# Side-chain replacements in a minibinder against SdhE

The target is the FAD assembly factor SdhE from Gammaproteobacteria.

Target sequence: MSADADAELRRLRWRCRRGMRELDQLLLRYLDRCWAAADDAERSVFLRLLDSEDDRLWRWFMGREAPQDAQLAGLVARVLDLPP

Starting binder sequence: SPADKLRKKVQKIAEKAIKIAEKLLKRLEKIGDPKFEQDELNLAIFIMPFHYLYNKAAQAKTLEEVENVFRRLKNQLKYLAKFIKKVKKKIAQ

The two are predicted to dock like this:
């Protein structure tokens, strides 16, 4: 299982790299600290977050736009609440 | 209203935190020493939650919602203060 989990984490890290330094670090911070302990429901929400367009992610993290569903909105808030 | 008063307080504090973080970031950029590259990135990231909380306070409709934003702001302020202290010590070295 650890080889499959390692491959999954490598793919997820690659998806976290959007080319915007601040955004990349926020997403990677969640992945490094929360993914392993997250249940399937939260993991599914994070995957949907990663599928989102960069401009929308930026607006969500800046609070300029709310995500359309409460699960994404909650995850955005959780990512921003993580200690540095 | 009590919500309006707290909202304005939250927004003022968030703005001040952003300005403090931006001032330190500009200071590090002027120093230009590669040892501060990660600290510069961390400061830029620190600014994002304060923008977010500023806007959430503006959007909040009830006192309870604004109080929740303020609680989160206080947590972010603790993190920022600790980080600023660390960076200032590093500058003095």
């Amino acid at each position: 299982m650890s080889a499959d989990a390692d491959a999954e984490l490598r793919r997820l890290r690659w998806r976290c790299r959007r080319g915007m330094r601040e955004l990349d670090q926020l997403l990677l911070r969640y992945l490094d600290r929360c993914w392993a302990a997250a249940d399937d429901a939260e993991r599914s929400v994070f995957l949907r977050l990663l599928d989102s367009e960069d401009d929308r992610l930026w607006r969500w993290f800046m609070g300029r736009e709310a995500p359309q569903d409460a699960q994404l909105a909650g995850l955005v808030a959780r990512v921003l609440d993580l200690p540095p | 209203s009590p919500a309006d008063k707290l909202r304005k307080k939250v927004q003022k504090i968030a703005e001040k935190a952003i300005k403090i973080a931006e001032k330190l970031l500009k200071r590090l950029e002027k120093i230009g020493d590669p040892k501060f590259e990660q600290d510069e990135l961390n400061l830029a990231i620190f600014i994002m939650p304060f923008h977010y909380l500023y806007n959430k306070a503006a959007q909040a409709k009830t006192l309870e919602e604004v109080e929740n934003v303020f609680r989160r702001l206080k947590n972010q302020l603790k993190y920022l203060a600790k980080f600023i202290k660390k960076v200032k010590k590093k500058i003095a070295q």

All structures and binding outcomes described here are computed rather than measured.

## 1. L to Q at position 41

With L to Q at position 41, the binder is predicted to associate less readily than the starting design, which remains the reference until a replacement improves on it. In binder helix 2, leucine rests against target R21 and Q25, whereas glutamine only grazes Q25. Binder E29 and A44 pick up target R21, but binder I45 loses target E22 and L26, and binder Q76 loses a hydrogen bond. Leucine may help seat the helix.

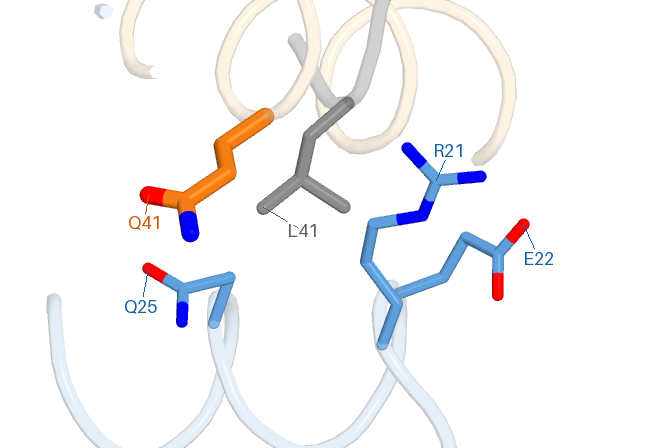
L to Q at position 41, with the old side chain gray, the new one orange, and target R21, E22 and Q25 blue. These views use one predicted model apiece and draw its polar contacts as dashes; the text follows the consensus of the predictions, so the two can differ.

## 2. A to I at position 44

When A to I at position 44 enters the binder, predicted affinity falls. Either side chain touches target E22 from helix 2, but neighbouring binder I45 now loses target E22 and L26. The branched side chain probably needs more room than this close approach allows.

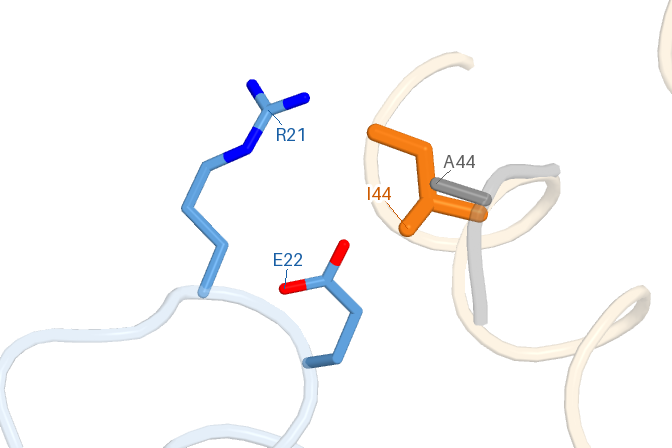
A to I at position 44, beside target R21 and E22.

## 3. R to Y at position 72

Introduced into binder helix 3, R to Y at position 72 is a setback for modelled binding. Arginine forms a salt bridge with target D81. Tyrosine lies against the same aspartate but cannot complement its negative charge, which likely accounts for the loss.

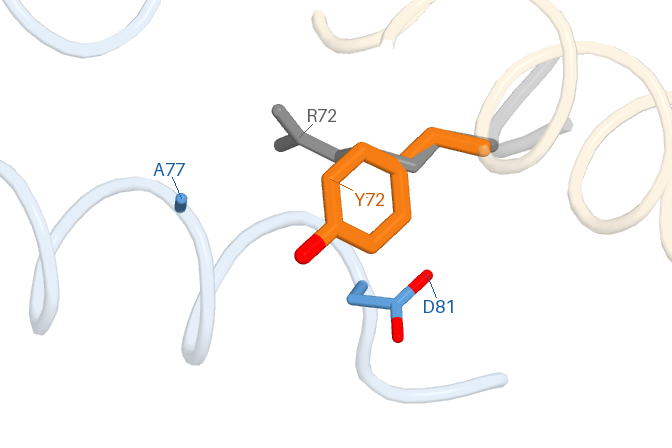
R to Y at position 72, with target A77 and D81.

## 4. M to D at position 48

With M to D at position 48, predicted binding deteriorates sharply. Methionine reaches from helix 2 into a largely hydrophobic site formed by target E22, L26, W58 and M62. The variant cannot be placed reliably on the target, so its contacts are unknown. Burying a short, charged side chain beside a like-charged glutamate is plausibly very costly.

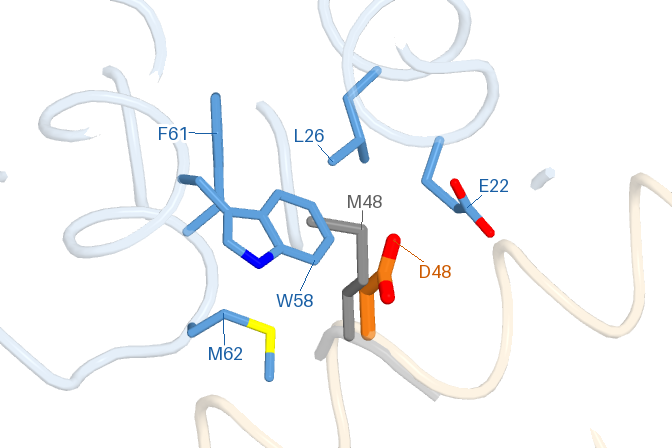
M to D at position 48, with target E22, L26, W58, F61 and M62.

## 5. Q to W at position 76

For Q to W at position 76, the predicted outcome is a loss of affinity. Glutamine, in helix 3, hydrogen-bonds to the backbone of target L80. Tryptophan instead spreads over target D81, L82 and P84, while binder P49 parts from target L80. Touching more residues apparently does not repay these losses.

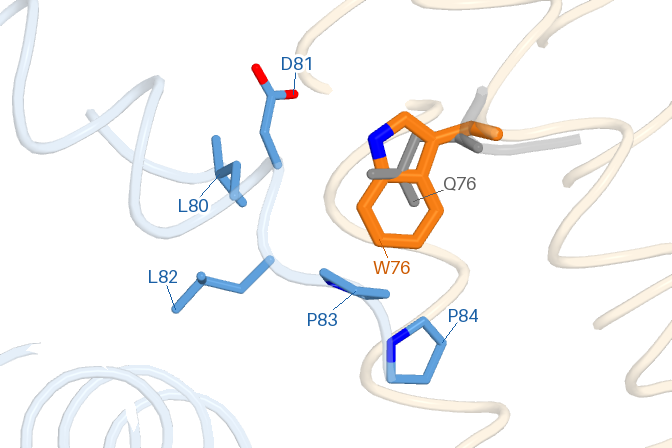
Q to W at position 76, alongside target L80 through P84.

## 6. H to M at position 51

Put simply, H to M at position 51 is expected to leave the binder sticking about as tightly as before. Both side chains meet target M62 from helix 2, suggesting that flexible methionine can supply similar packing. The reference keeps histidine.

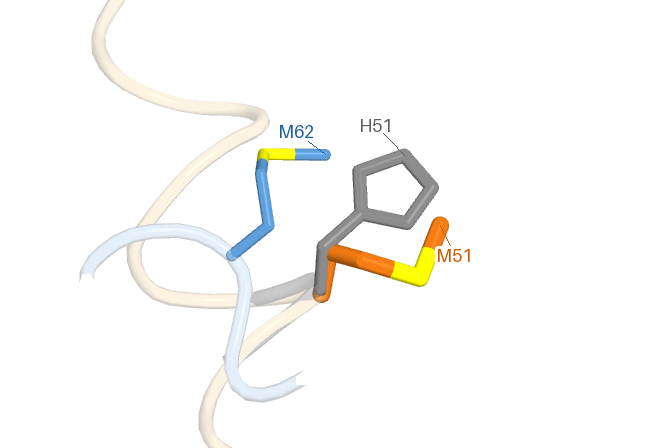
H to M at position 51, next to target M62.

## 7. E to K at position 15

The variant with E to K at position 15 is predicted to associate about as readily as the reference. Neither residue makes a lasting target contact from this site in helix 1, which probably explains why charge reversal is tolerated. The replacement is not kept.

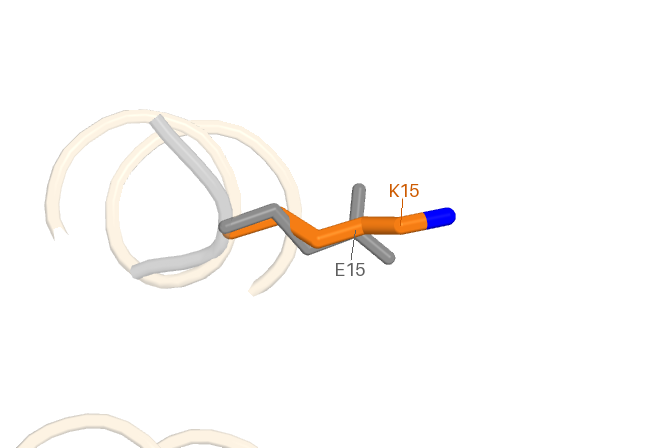
E to K at position 15, with no target residue near enough to draw.

## 8. Q to Y at position 38

When the binder carries Q to Y at position 38, computed affinity falls. Glutamine, in helix 2, only brushes target Q25, and tyrosine finds no steady partner. So small a contact change does not readily explain the result.

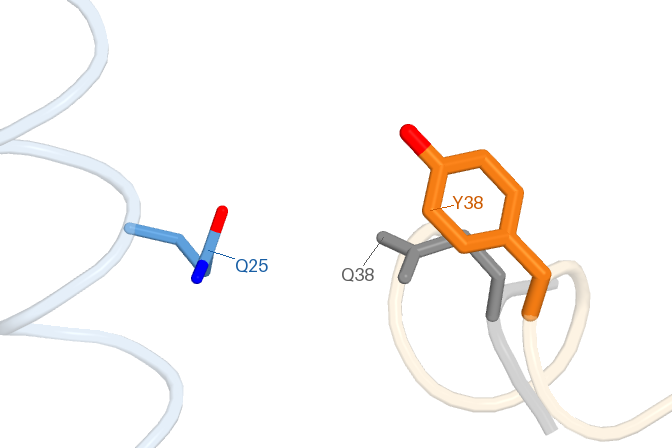
Q to Y at position 38, with target Q25.

## 9. Y to M at position 52

In binder helix 2, Y to M at position 52 is a predicted setback for binding. Tyrosine covers target F61, M62, G63 and L80, and its backbone hydrogen-bonds to that of M62. Methionine reaches only target A77 and L80. Binder N55 shifts its hydrogen bond from target M62 to G63, and binder A44 leaves target E22. New hydrogen bonds from binder Q38 and N42 to target Q25 seem insufficient to replace the ring's broad packing.

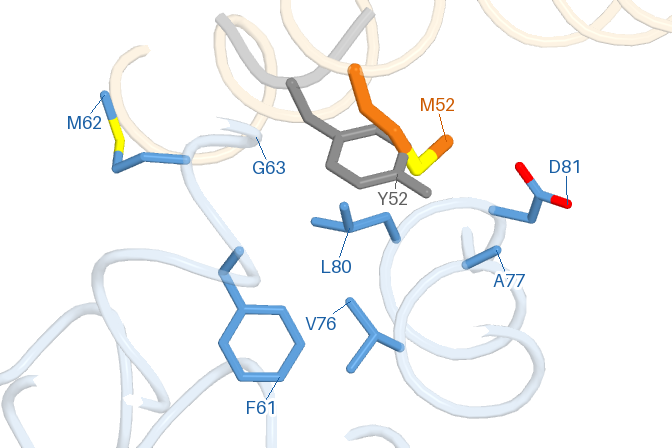
Y to M at position 52, among target F61, M62, G63, A77 and L80.

## 10. H to F at position 51

With H to F at position 51, binding is expected to deteriorate greatly. Phenylalanine still touches target M62, but adjacent binder Y52 loses its backbone hydrogen bond to that residue. Since methionine is tolerated here, the likelier problem is the larger, rigid ring rather than lost polarity.

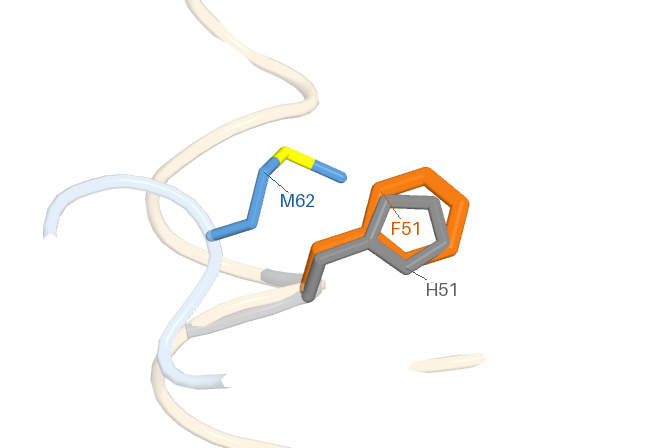
H to F at position 51, beside target M62.

## 11. L to V at position 41

For L to V at position 41, the prediction is a loss of affinity. Valine retains leucine's partners, target R21 and Q25, so the contacts offer no clear explanation. Its shorter reach may make the packing less snug.

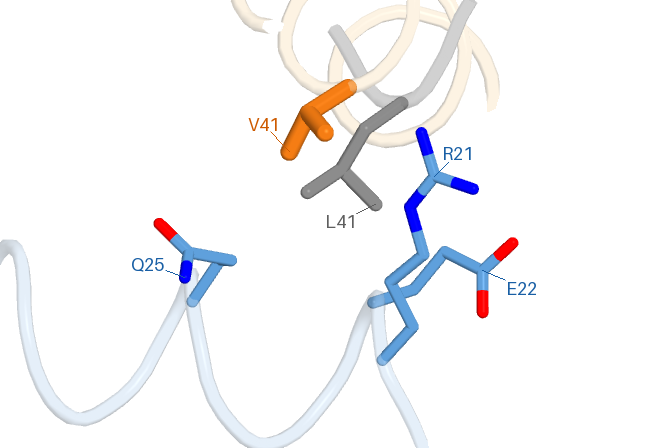
L to V at position 41, with target R21, E22 and Q25.

## 12. F to Y at position 46

F to Y at position 46 makes the modelled binder stick less tightly. Both rings lie against target P84 from helix 2, leaving the loss unexplained by contacts. One possibility is that the added hydroxyl sheds water without finding a hydrogen-bonding partner.

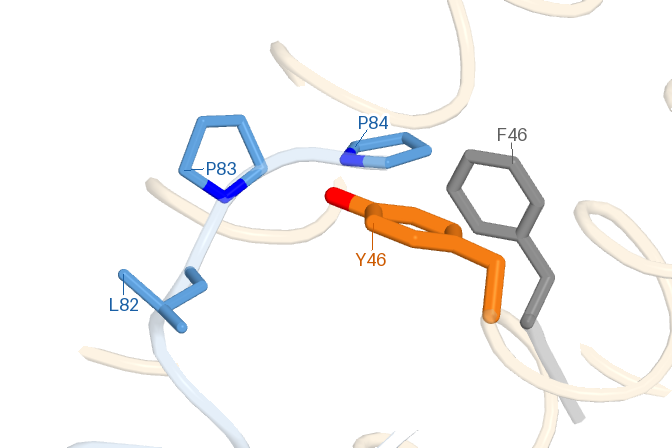
F to Y at position 46, near target L82, P83 and P84.

## 13. L to K at position 41

Carrying L to K at position 41, the binder is predicted to associate less readily than the reference. Lysine keeps target Q25 but loses R21, whose positive charge may repel it. Binder E29 and A44 engage that arginine instead, and binder I45 exchanges target E22 for R29. Together with glutamine and valine, this suggests that both leucine's shape and its nonpolar character matter.

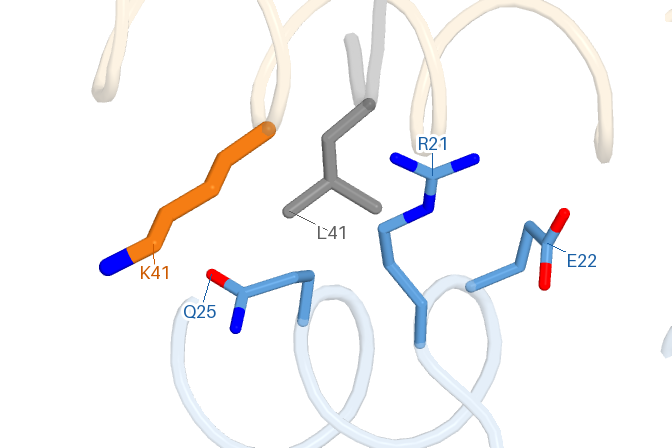
L to K at position 41, with target R21, E22 and Q25.

## 14. Y to N at position 79

When Y to N at position 79 enters the binder, predicted affinity rises. Tyrosine, in helix 3, rests on target P83 and P84, whereas asparagine only skims target D81 and P83. The gains appear elsewhere: binder N42 hydrogen-bonds to target R29 and touches P84, and binder R72 hydrogen-bonds to the backbone of target A77. Removing the ring may let the surfaces settle together. This variant becomes the reference.

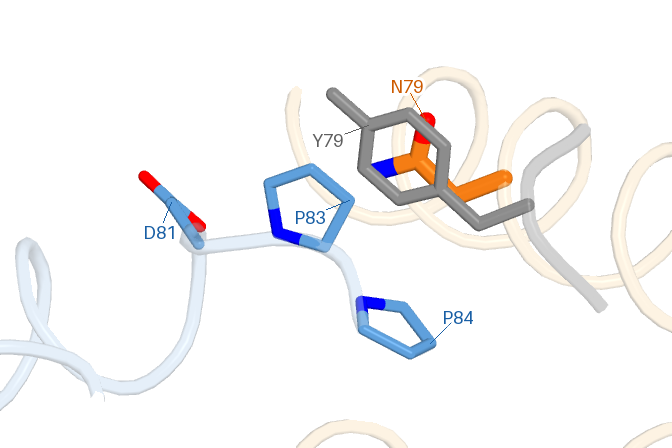
Y to N at position 79, with target D81, P83 and P84.

## 15. F to Y at position 46, alongside N79

Introduced into the new reference, F to Y at position 46 is a severe setback for predicted binding. The ring still meets target P84, but binder N42 loses its hydrogen bond to target R29, and binder L41 and R72 lose packing against target E22 and A77, respectively. The penalty exceeds that in trial 12, perhaps because the adjusted interface has less room for a hydroxyl.

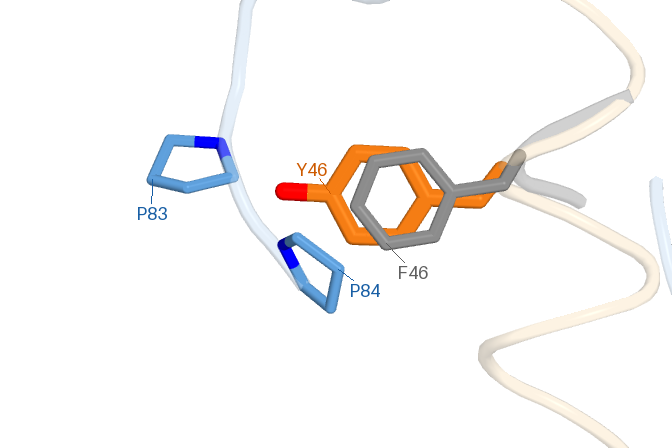
F to Y at position 46, beside target P83 and P84.

## 16. R to I at position 72

With R to I at position 72, modelled binding deteriorates. In the reference, arginine touches target A77, hydrogen-bonds to its backbone and pairs with target D81. Isoleucine sustains none of this, and the bond from binder N42 to target R29 also disappears. As with tyrosine, the loss points to a need for a long, positive side chain.

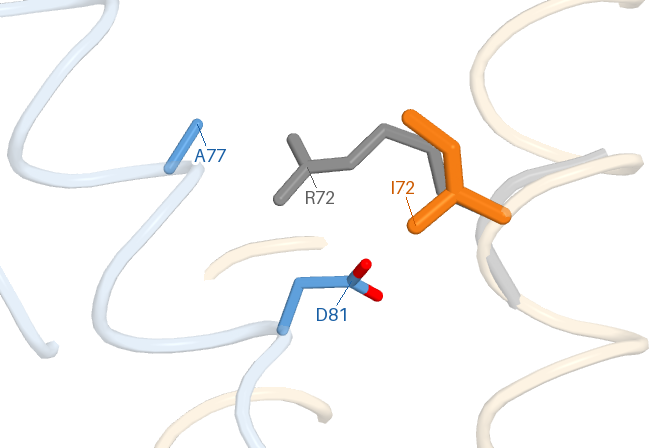
R to I at position 72, with target A77 and D81.

## 17. P to T at position 49

For P to T at position 49, the predicted outcome is a gain of affinity. Both residues contact target L80, and binder M48 loses target L26, so the contacts do not explain the gain. Threonine restores the backbone amide hydrogen that proline lacks and may ease strain in helix 2. It joins N79 in the reference.

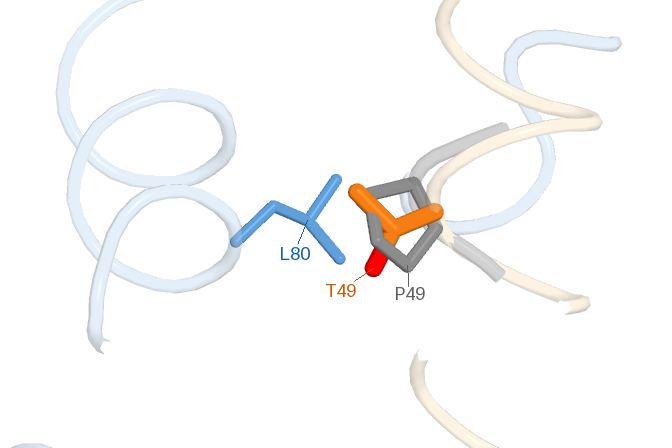
P to T at position 49, next to target L80.

## 18. Q to K at position 59

Q to K at position 59 is expected to leave the binder sticking much as before. Glutamine, in helix 2, hydrogen-bonds to the backbone of target G63, and lysine reaches the backbones of both G63 and R64. Competition with water may limit the extra bond's value. The reference keeps glutamine.

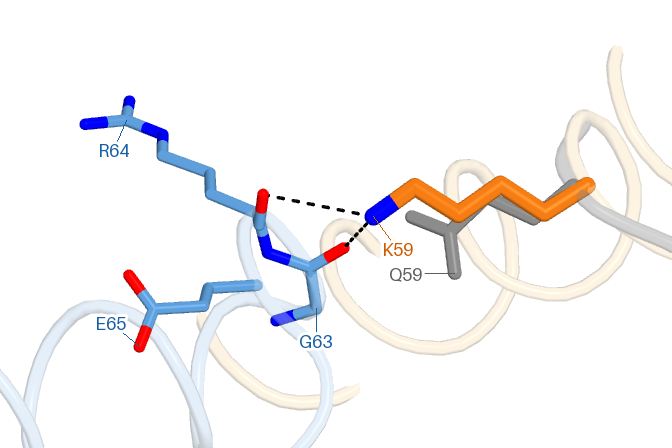
Q to K at position 59, with target G63, R64 and E65.

## What the predictions favor against SdhE

The best design combines Y to N at position 79 with P to T at position 49. It is predicted to bind far better than the starting design, with a confidently modelled interface.

Final binder sequence: SPADKLRKKVQKIAEKAIKIAEKLLKRLEKIGDPKFEQDELNLAIFIMTFHYLYNKAAQAKTLEEVENVFRRLKNQLKNLAKFIKKVKKKIAQ

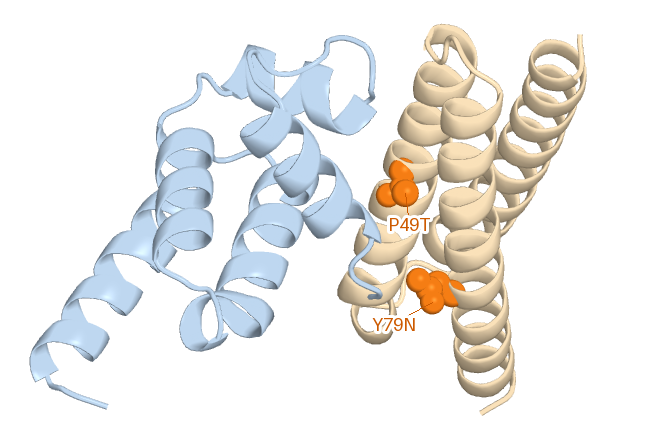
The final complex, with the target pale blue, the binder pale orange, and the replaced side chains at positions 49 and 79 as orange spheres.

The predictions favor a largely nonpolar face on binder helix 2. At its centre, methionine at 48 meets target E22, W58, F61 and M62, and tyrosine at 52 spans target F61 to G63 and L80. Around them, the preferred residues are leucine at 41 against target R21 and Q25, a small alanine at 44 beside the packing of binder I45, phenylalanine at 46 against target P84, and histidine or methionine at 51. Threonine is preferred to proline at 49.

Binder helix 3 supplies polar complements: arginine at 72 for target D81, glutamine at 76 for the backbone of target L80, and a compact asparagine rather than tyrosine at 79.

The predictions weigh most heavily against aspartate at 48, phenylalanine at 51 and tyrosine at 46, and also disfavor the aromatic replacements tried at 38, 72 and 76. Fit across the whole interface appears to matter more than enlarging any one residue's contacts.